# A minibinder against a RelE/StbE family toxin

Target, a type II toxin-antitoxin mRNA interferase toxin from Hyphomicrobiales: MPTRTRTAVYPCATSGKSSALNISFTADALADLENIHGFISEHDRQSAQNTIARILQSIAMLEQFPLIGRPGRVRSTRELTIPGLPYFAVYRIASETEVDVIGVLHTRMIYPRQDH

Starting 90-residue binder: MYERIIRRLARIIKRRINELVEEMQRQKGGRPSEEDIDEFLFLIYLLTALRRNGAVDVDEIAKRFGISKDEVEERIKMLLREALEEEEAA

The predicted pose of the binder on its target:
């Protein structure tokens, strides 16, 4: 079925088993990425773009290697250090097919979050 | 305020974000393109604004992403049109 044009519809594989996990982002994780980009882009838009790209590249590795992060400070989470940057991603393995990224934090930030 | 319209638009934006993430994952040998990152961040900013304020500040978005107000408005109109087409197809 790879002869289809790129459409908005994503077909499920007929074998039912994918070797790759889907990566999703929680609203908090998306807000974290927006904040990181906004903070950096106030003085250098290209640096902000590069930072987001490197974070997303690192997170993409979880598709095949969901256990590369260390056990997290919060129960049932894992933490993936972003190489060369002062950020880490917090994620959980939500199912056999899905990884949820629940945060992207600066290494000097207080974590777990306490401003609820 | 049109809460139902805002909720539907937010749902469309979330779906576009998920589709874009899947597309970026398929580019396994390379990093995401700048255009993909720009679209990703644009959609995130739009979703966040809708959730916090129930509204979007076109001027602020245009300034932040370095694009014209007309382009921002056109992108929002296309997302809204997509939502309306889905309602008609259901």

The site is a mostly helical face of the target, spanning Ala27 to Glu63, plus strand residues Asn22, Ile23 and Phe25. All structures and binding effects here are computed estimates, not measurements.

Each variant is compared with the parent sequence, the best design up to that point. Edits are always in the binder, and target residues are identified as such.

## The central helix and its surroundings

Asp38Gln + Phe40Trp replaces a hydrogen-bond partner of target Gln49 and a ring resting on target Leu30, Leu33 and Leu56. Predicted binding is much weaker, with no reliable placement of the binder. Tryptophan may be too large for this leucine patch.

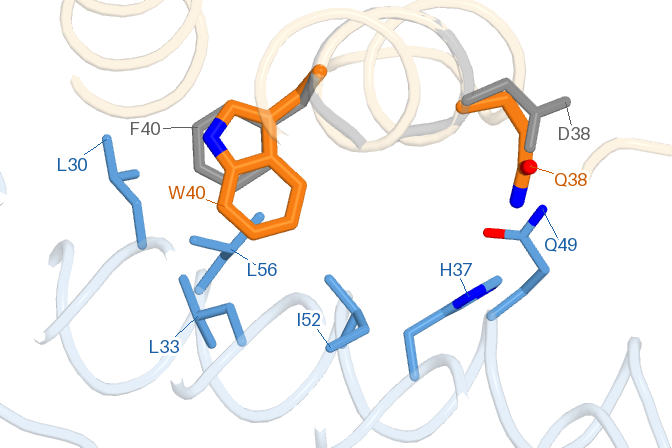
Phe40Trp + Asp38Gln overlaid on the earlier pose near target Leu30, Leu33, Gln49 and Leu56, with old side chains gray, new ones orange and target residues blue. Each close-up shows one of several predicted models, with close polar atoms joined by dashes; only those that persist from model to model count as bonds in the text.

Phe40Tyr + Thr48Arg changes the same ring and a threonine that grazes target Glu34. It is predicted to bind far worse, and its position is uncertain. Burying a hydroxyl among leucines could be costly, though the arginine may contribute.

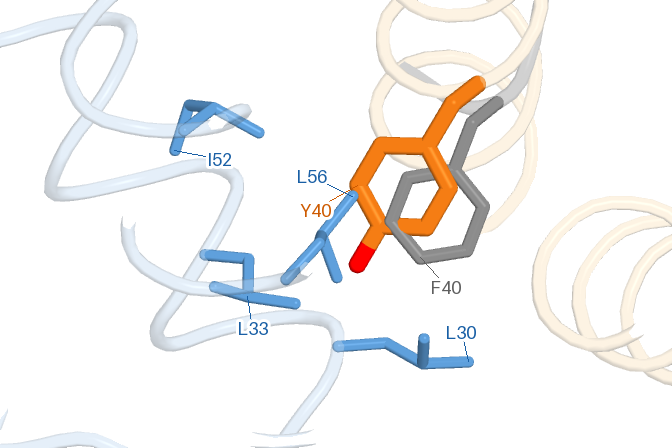
Phe40Tyr beside target Leu30, Leu33, Ile52 and Leu56.

In Gln25Leu + Gly30Asn + Ile44Val + Phe65Gln, Gln25 originally contacts target Ile23, Ile44 meets target Leu30 and Glu34, and the others are peripheral. Predicted binding is essentially unchanged, so the parent stays. Leu25 adds target Leu56 and Ala60, Asn30 makes a backbone hydrogen bond with target Gln57, and Val44 keeps isoleucine's partners. The extra contacts bring no evident benefit.

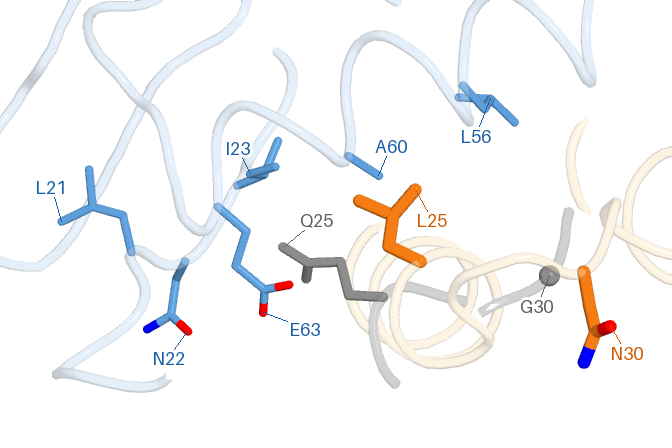
Gln25Leu + Gly30Asn, with target Ile23, Leu56, Ala60 and Glu63.

Met24Arg + Arg31Glu alters a methionine skimming target Leu56 and an arginine that hydrogen-bonds to target Asn50 and touches Gln57. The pair is predicted to be very harmful, leaving no dependable pose. Placing a charge beside leucine is one plausible cause.

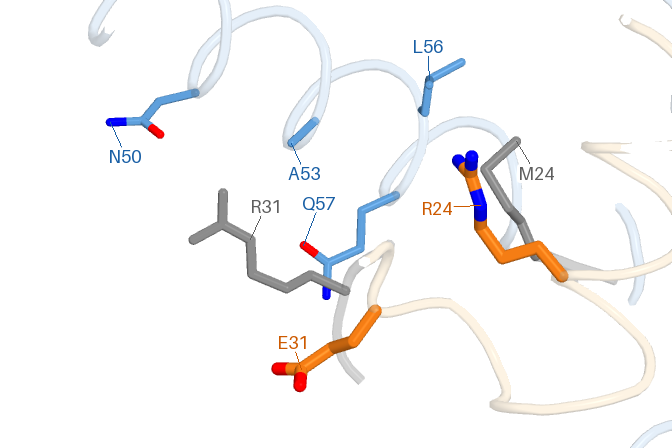
Met24Arg + Arg31Glu near target Asn50, Ala53, Leu56 and Gln57.

Glu19Gln + Val21Ala + Lys28Arg + Leu41Ala includes two contact residues: Val21 against target Phe25, and Leu41 against target His37 and Ile52. The variant is predicted to bind much worse and cannot be docked with confidence. The alanines probably leave hydrophobic space unfilled.

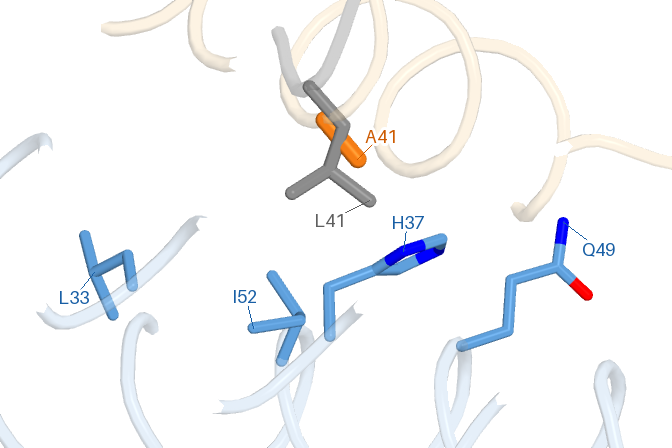
Leu41Ala among target Leu33, His37, Gln49 and Ile52.

Glu23Asp + Ile37Met + Leu41Trp + Ile44Val revisits Leu41 and Ile44 and replaces Ile37, which sits on target Ala53. Predicted binding is far weaker, with no clear arrangement. Tryptophan may crowd the space that leucine occupies.

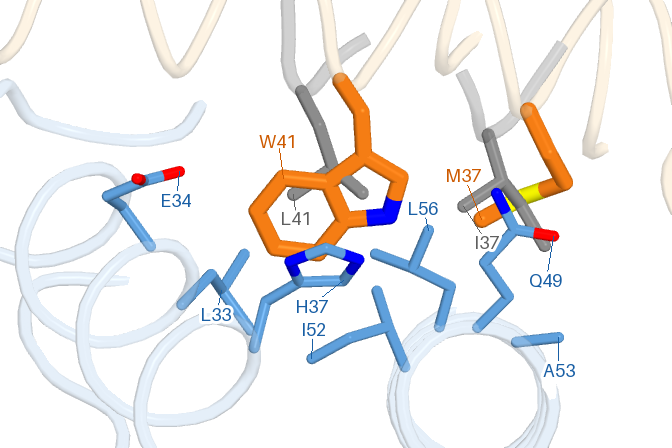
Leu41Trp + Ile37Met near target Leu33, His37, Ile52 and Ala53.

## The patch between strand and helix

Asn18Lys + Gln25Phe replaces an asparagine without a steady partner and the glutamine on target Ile23. It is predicted to bind far better and becomes the parent sequence. The pose shifts, and the new ring reaches target Ile23, Phe25, Leu56, Ile59, Ala60 and Glu63, while Lys18 only brushes target Ser24. Covering this largely nonpolar patch is the likely benefit, although the edits are not separated.

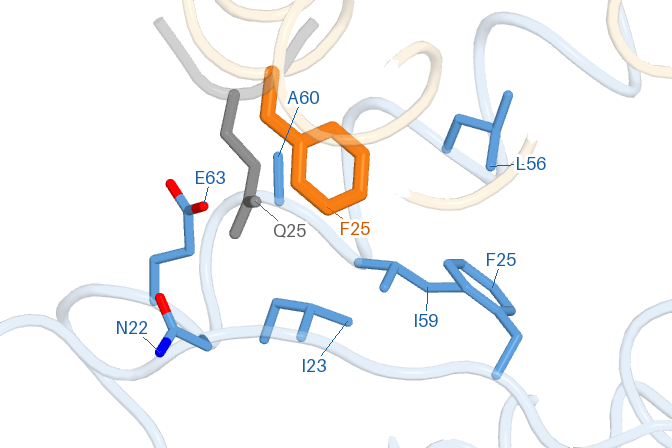
Gln25Phe among target Ile23, Phe25, Leu56, Ile59, Ala60 and Glu63.

Lys18Pro + Phe25Tyr + Phe40Leu + Leu41Ala changes that lysine and ring, the ring on the target's leucines, and Leu41, now touching target His37. This is predicted to weaken binding greatly, and no trustworthy pose emerges. Proline may disrupt the first helix, while smaller residues at 40 and 41 would thin the interface.

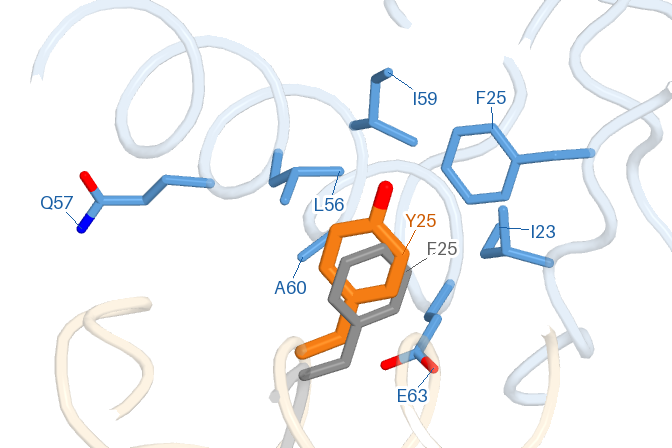
Phe25Tyr overlaid on the earlier pose near target Ile23, Phe25, Leu56 and Ile59.

Phe25Leu + Ile37Val + Leu41Arg + Tyr45Leu affects the same patch and residues lying against target Ile52 and Ala53, His37, and Glu34, respectively. Predicted binding is much weaker, with the placement unresolved. Smaller side chains and a charge at 41 could both erode hydrophobic contact.

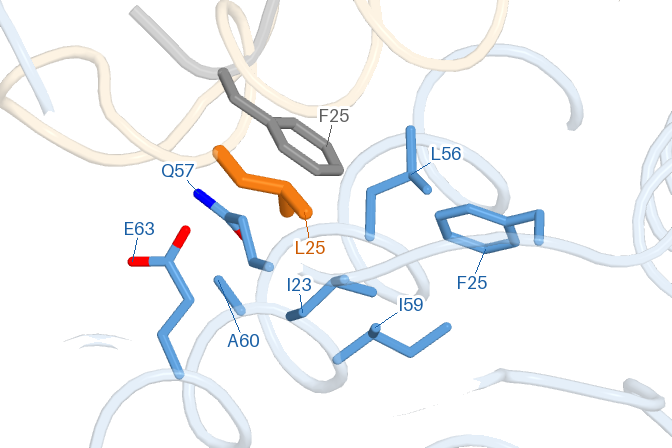
Phe25Leu near target Ile23, Phe25, Leu56 and Ile59.

## The polar edge and the neighbouring helices

Tyr45His + Phe65Leu replaces a tyrosine lying against target Glu34 and a ring with no lasting target contact. The pair is predicted to be helpful and is carried forward. His45 hydrogen-bonds to target Glu34 and His37, whereas Leu65 makes only glancing contacts. Histidine, able to donate and accept hydrogen bonds, seems suited to this polar spot.

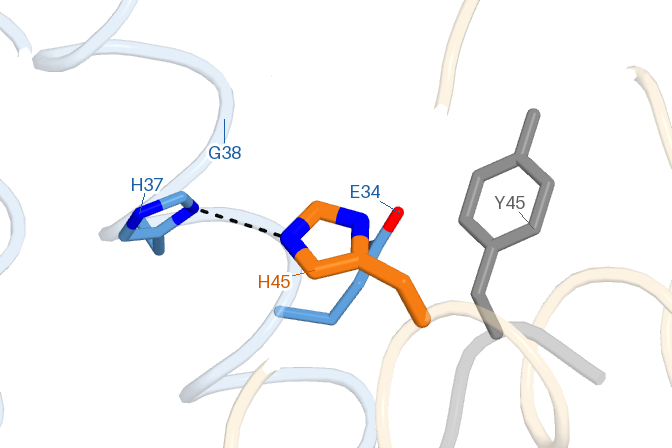
Tyr45His beside target Glu34, His37 and Gly38.

Val21Ala + Glu34Gln + Lys63Leu + Leu65Thr changes the valine on target Phe25, a lysine with a backbone hydrogen bond to target Arg45, and two marginal residues. It is predicted to bind much worse. Ala21 hardly reaches the target ring, the backbone bond disappears, and binder Phe25 loses target Ile59. Gln34 gains target Gln49, apparently too little to compensate.

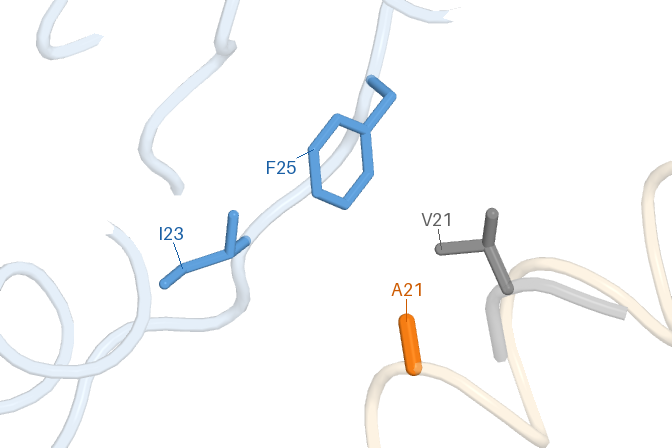
Val21Ala beside target Ile23 and Phe25.

Phe25Asn + Ile37Thr + Thr48Ile + Lys63Ala alters the ring in the nonpolar patch and residues contacting target Gln49 and Ala53, Glu34, and Arg45, respectively. It is predicted to be harmless but no improvement, and the parent is kept. Asn25 makes little contact, while Thr37 and Ala63 retain their predecessors' partners. Ile48 adds target Leu30 and Ala31, perhaps offsetting the lost ring.

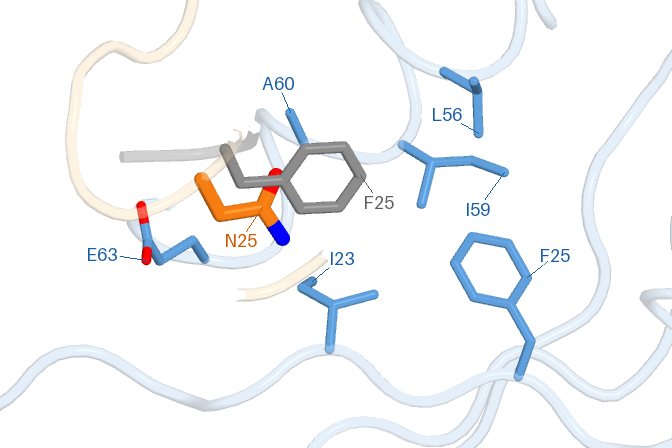
Phe25Asn near target Ile23, Phe25, Leu56 and Ile59.

Arg64Gln + Gly66Asp replaces an arginine salt-bridged to target Glu34 and Glu42, and a glycine just reaching target Arg45. Predicted binding is weaker. Asp66 leans on that target arginine, but Gln64 makes only faint contacts and His45 loses its bond to target Glu34. Reduced positive charge near the glutamates may be responsible.

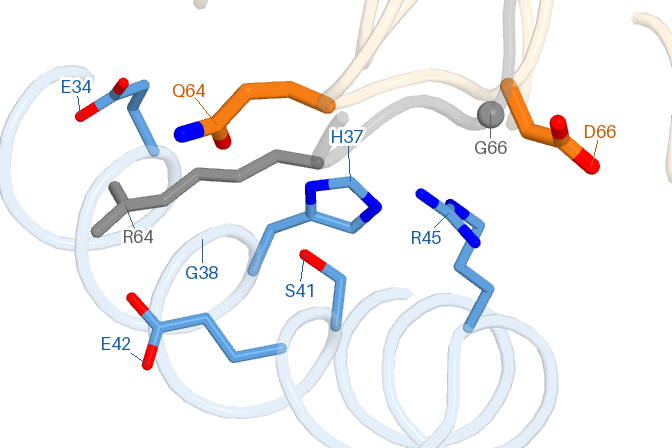
Arg64Gln + Gly66Asp near target Glu34, Glu42 and Arg45.

Phe25Leu + His45Phe changes the ring in the nonpolar patch and the histidine bonded to target Glu34 and His37. It is predicted to weaken binding sharply. Leu25 retains only target Ile23 and Ala60, and Phe45 touches histidine's partners without hydrogen bonding. Both losses plausibly matter.

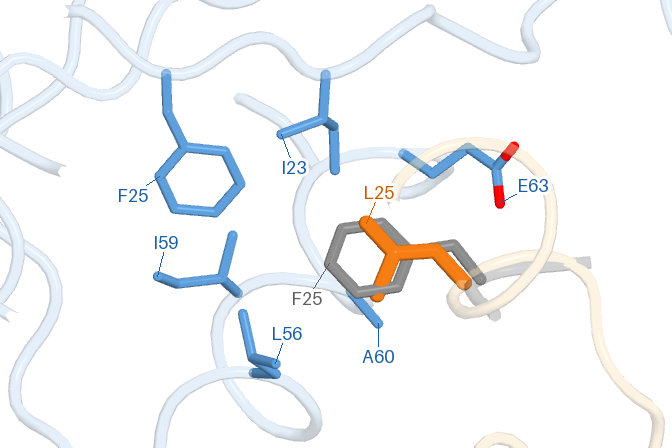
Phe25Leu with target Ile23, Phe25, Leu56, Ile59 and Ala60.

Phe25Pro + Gly30Pro + Arg31Ile + Thr48Ala changes that ring, two loop residues by target Gln57, and the threonine on target Glu34. Predicted binding stays about level, so the edits are dropped. Pro25 meets target Ala60 and Glu63, and Ile31 makes a backbone hydrogen bond with target Gln57. New contacts from binder Val21, Met24 and Arg26, the last a salt bridge to target Glu63, may compensate for the ring.

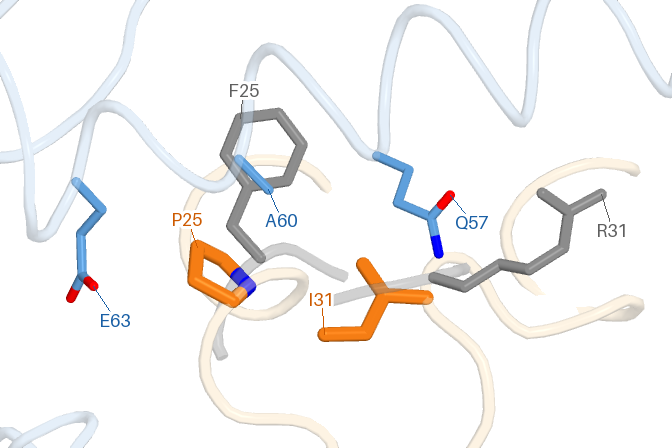
Phe25Pro + Arg31Ile near target Gln57, Ala60 and Glu63, with the old binder overlaid on the new pose.

## Around target Leu30 and the rim

Ile17Val + Glu34Lys + Phe40Trp + Leu41Phe changes Ile17 on target Leu30, a glutamate grazing target Gln49, and the central pair covering target Leu33, His37 and Ile52. The variant is predicted to bind far worse. It adopts a different pose, in which Val17 loses contact and neither new ring reaches target Ile52. The bulkier pair probably cannot sit in the original arrangement.

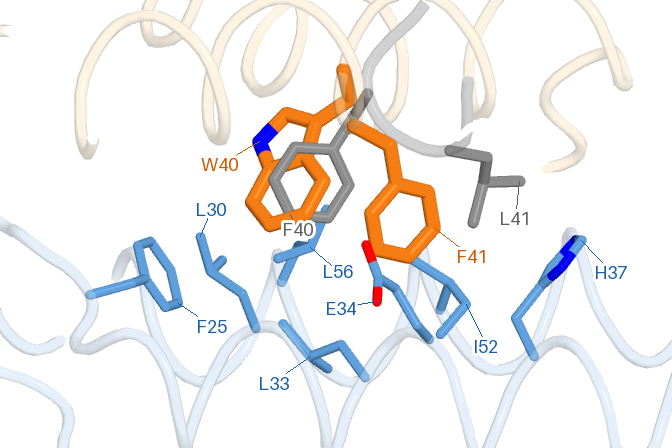
Phe40Trp + Leu41Phe among target Leu30, Leu33, His37 and Ile52.

Lys18Asn + Asp38Gln + Leu47Phe + Arg64His replaces an unengaged lysine, the hydrogen-bond partner of target Gln49, a leucine skimming target Leu30, and the salt-bridging arginine. Predicted binding is stronger, and this becomes the parent sequence. Phe47 covers target Ala27 and Leu30, and binder Lys14 gains a hydrogen bond to the backbone of target Phe25. These gains may outweigh the polar bonds given up by Gln38 and His64.

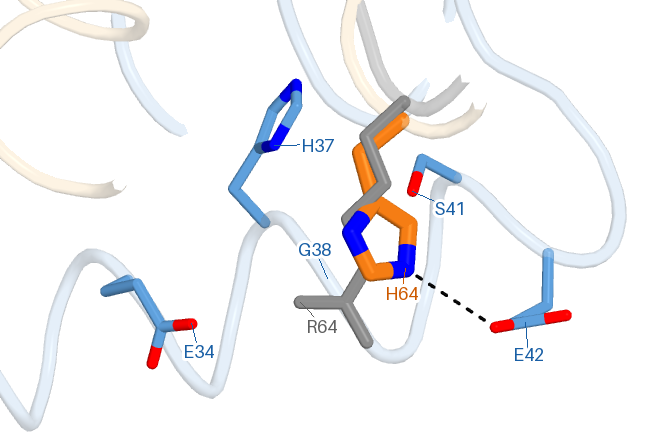
Arg64His near target Glu34, Gly38 and Glu42.

Lys14Phe + Arg15Met + Ile37Leu + His64Gln changes that lysine, an unengaged arginine, the isoleucine on target Gln49 and Ala53, and the histidine on target Gly38. It is predicted to be neutral and is not kept. Phe14 lies against target Thr26, Ala27 and Leu30, and Leu37 preserves isoleucine's contacts. Binder Asn18 now bonds to the backbone of target Phe25, possibly standing in for lysine.

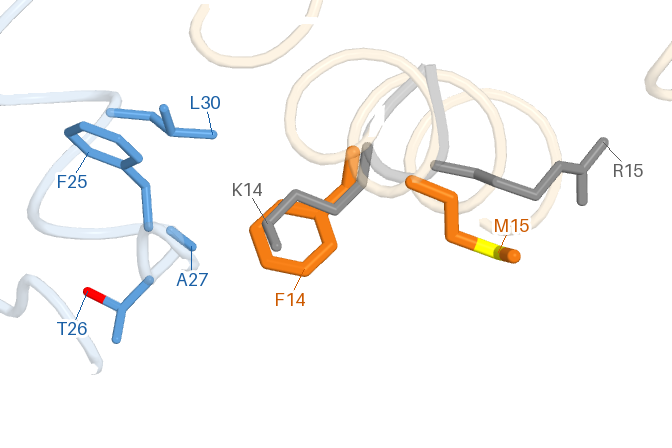
Lys14Phe + Arg15Met near target Phe25, Thr26, Ala27 and Leu30.

Arg26His + Arg31Ala + Phe47Tyr + Leu65Tyr alters three lightly engaged residues and the ring on target Ala27 and Leu30. The set is predicted to be very harmful. His26 and Tyr65 gain hydrogen bonds to target Glu63 and Glu34, respectively, but His45 loses its bond to target His37 and Lys63 its backbone bond to target Arg45. The contacts do not clearly explain so large a drop.

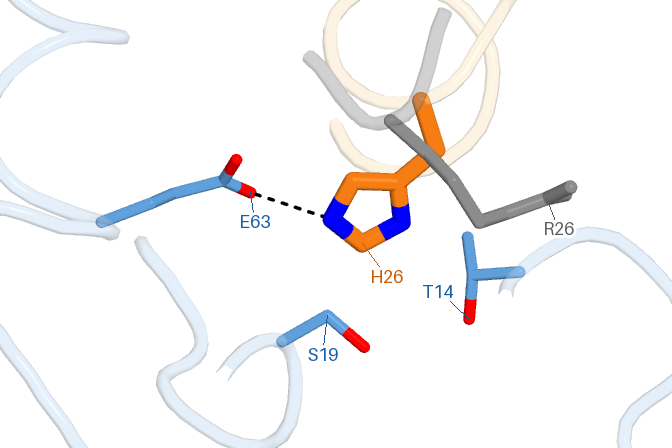
Arg26His near target Thr14, Ser19 and Glu63.

## What the target wants

The best design is predicted to bind far better than the start, with a confidently modelled interface. It carries Gln25Phe + Asp38Gln + Tyr45His + Leu47Phe + Arg64His + Phe65Leu.

Final sequence: MYERIIRRLARIIKRRINELVEEMFRQKGGRPSEEDIQEFLFLIHLFTALRRNGAVDVDEIAKHLGISKDEVEERIKMLLREALEEEEAA

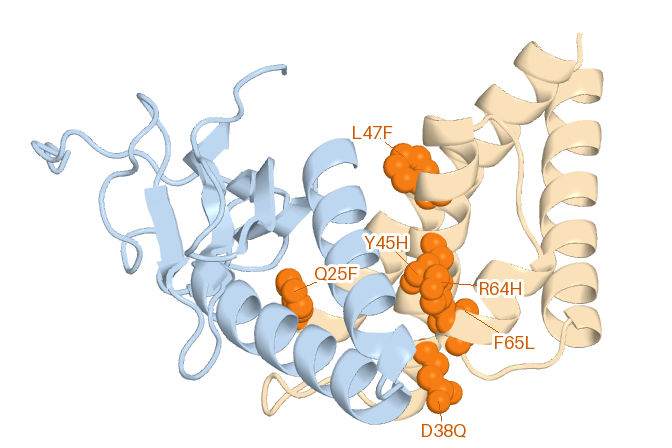
The final complex, with the target pale blue, the binder pale orange and side chains that differ from the start as orange spheres.

The predictions favor a hydrophobic centre, with binder Phe40 on target Leu30, Leu33, Ile52 and Leu56, Leu41 beside it, and Val21 on target Phe25. Every variant changing these positions is predicted to bind much worse, although always alongside other edits. Avoid enlarging, shrinking or adding polarity to the pair at 40 and 41, or trimming Val21.

Around that centre, the predictions favor phenylalanine at binder position 25 for the patch around target Ile23 and Ile59, though other contacts can apparently substitute. They also favor phenylalanine at 47 over target Ala27 and Leu30, and a hydrogen-bonding histidine at 45 by target Glu34 and His37. In the final model, binder Arg51, Arg52 and Lys63 pair with target Asp28, Glu34 and Glu42, respectively. Binder positions 14, 37, 48 and 64 appear more tolerant, and extra hydrogen bonds at the rim do not by themselves ensure stronger predicted binding.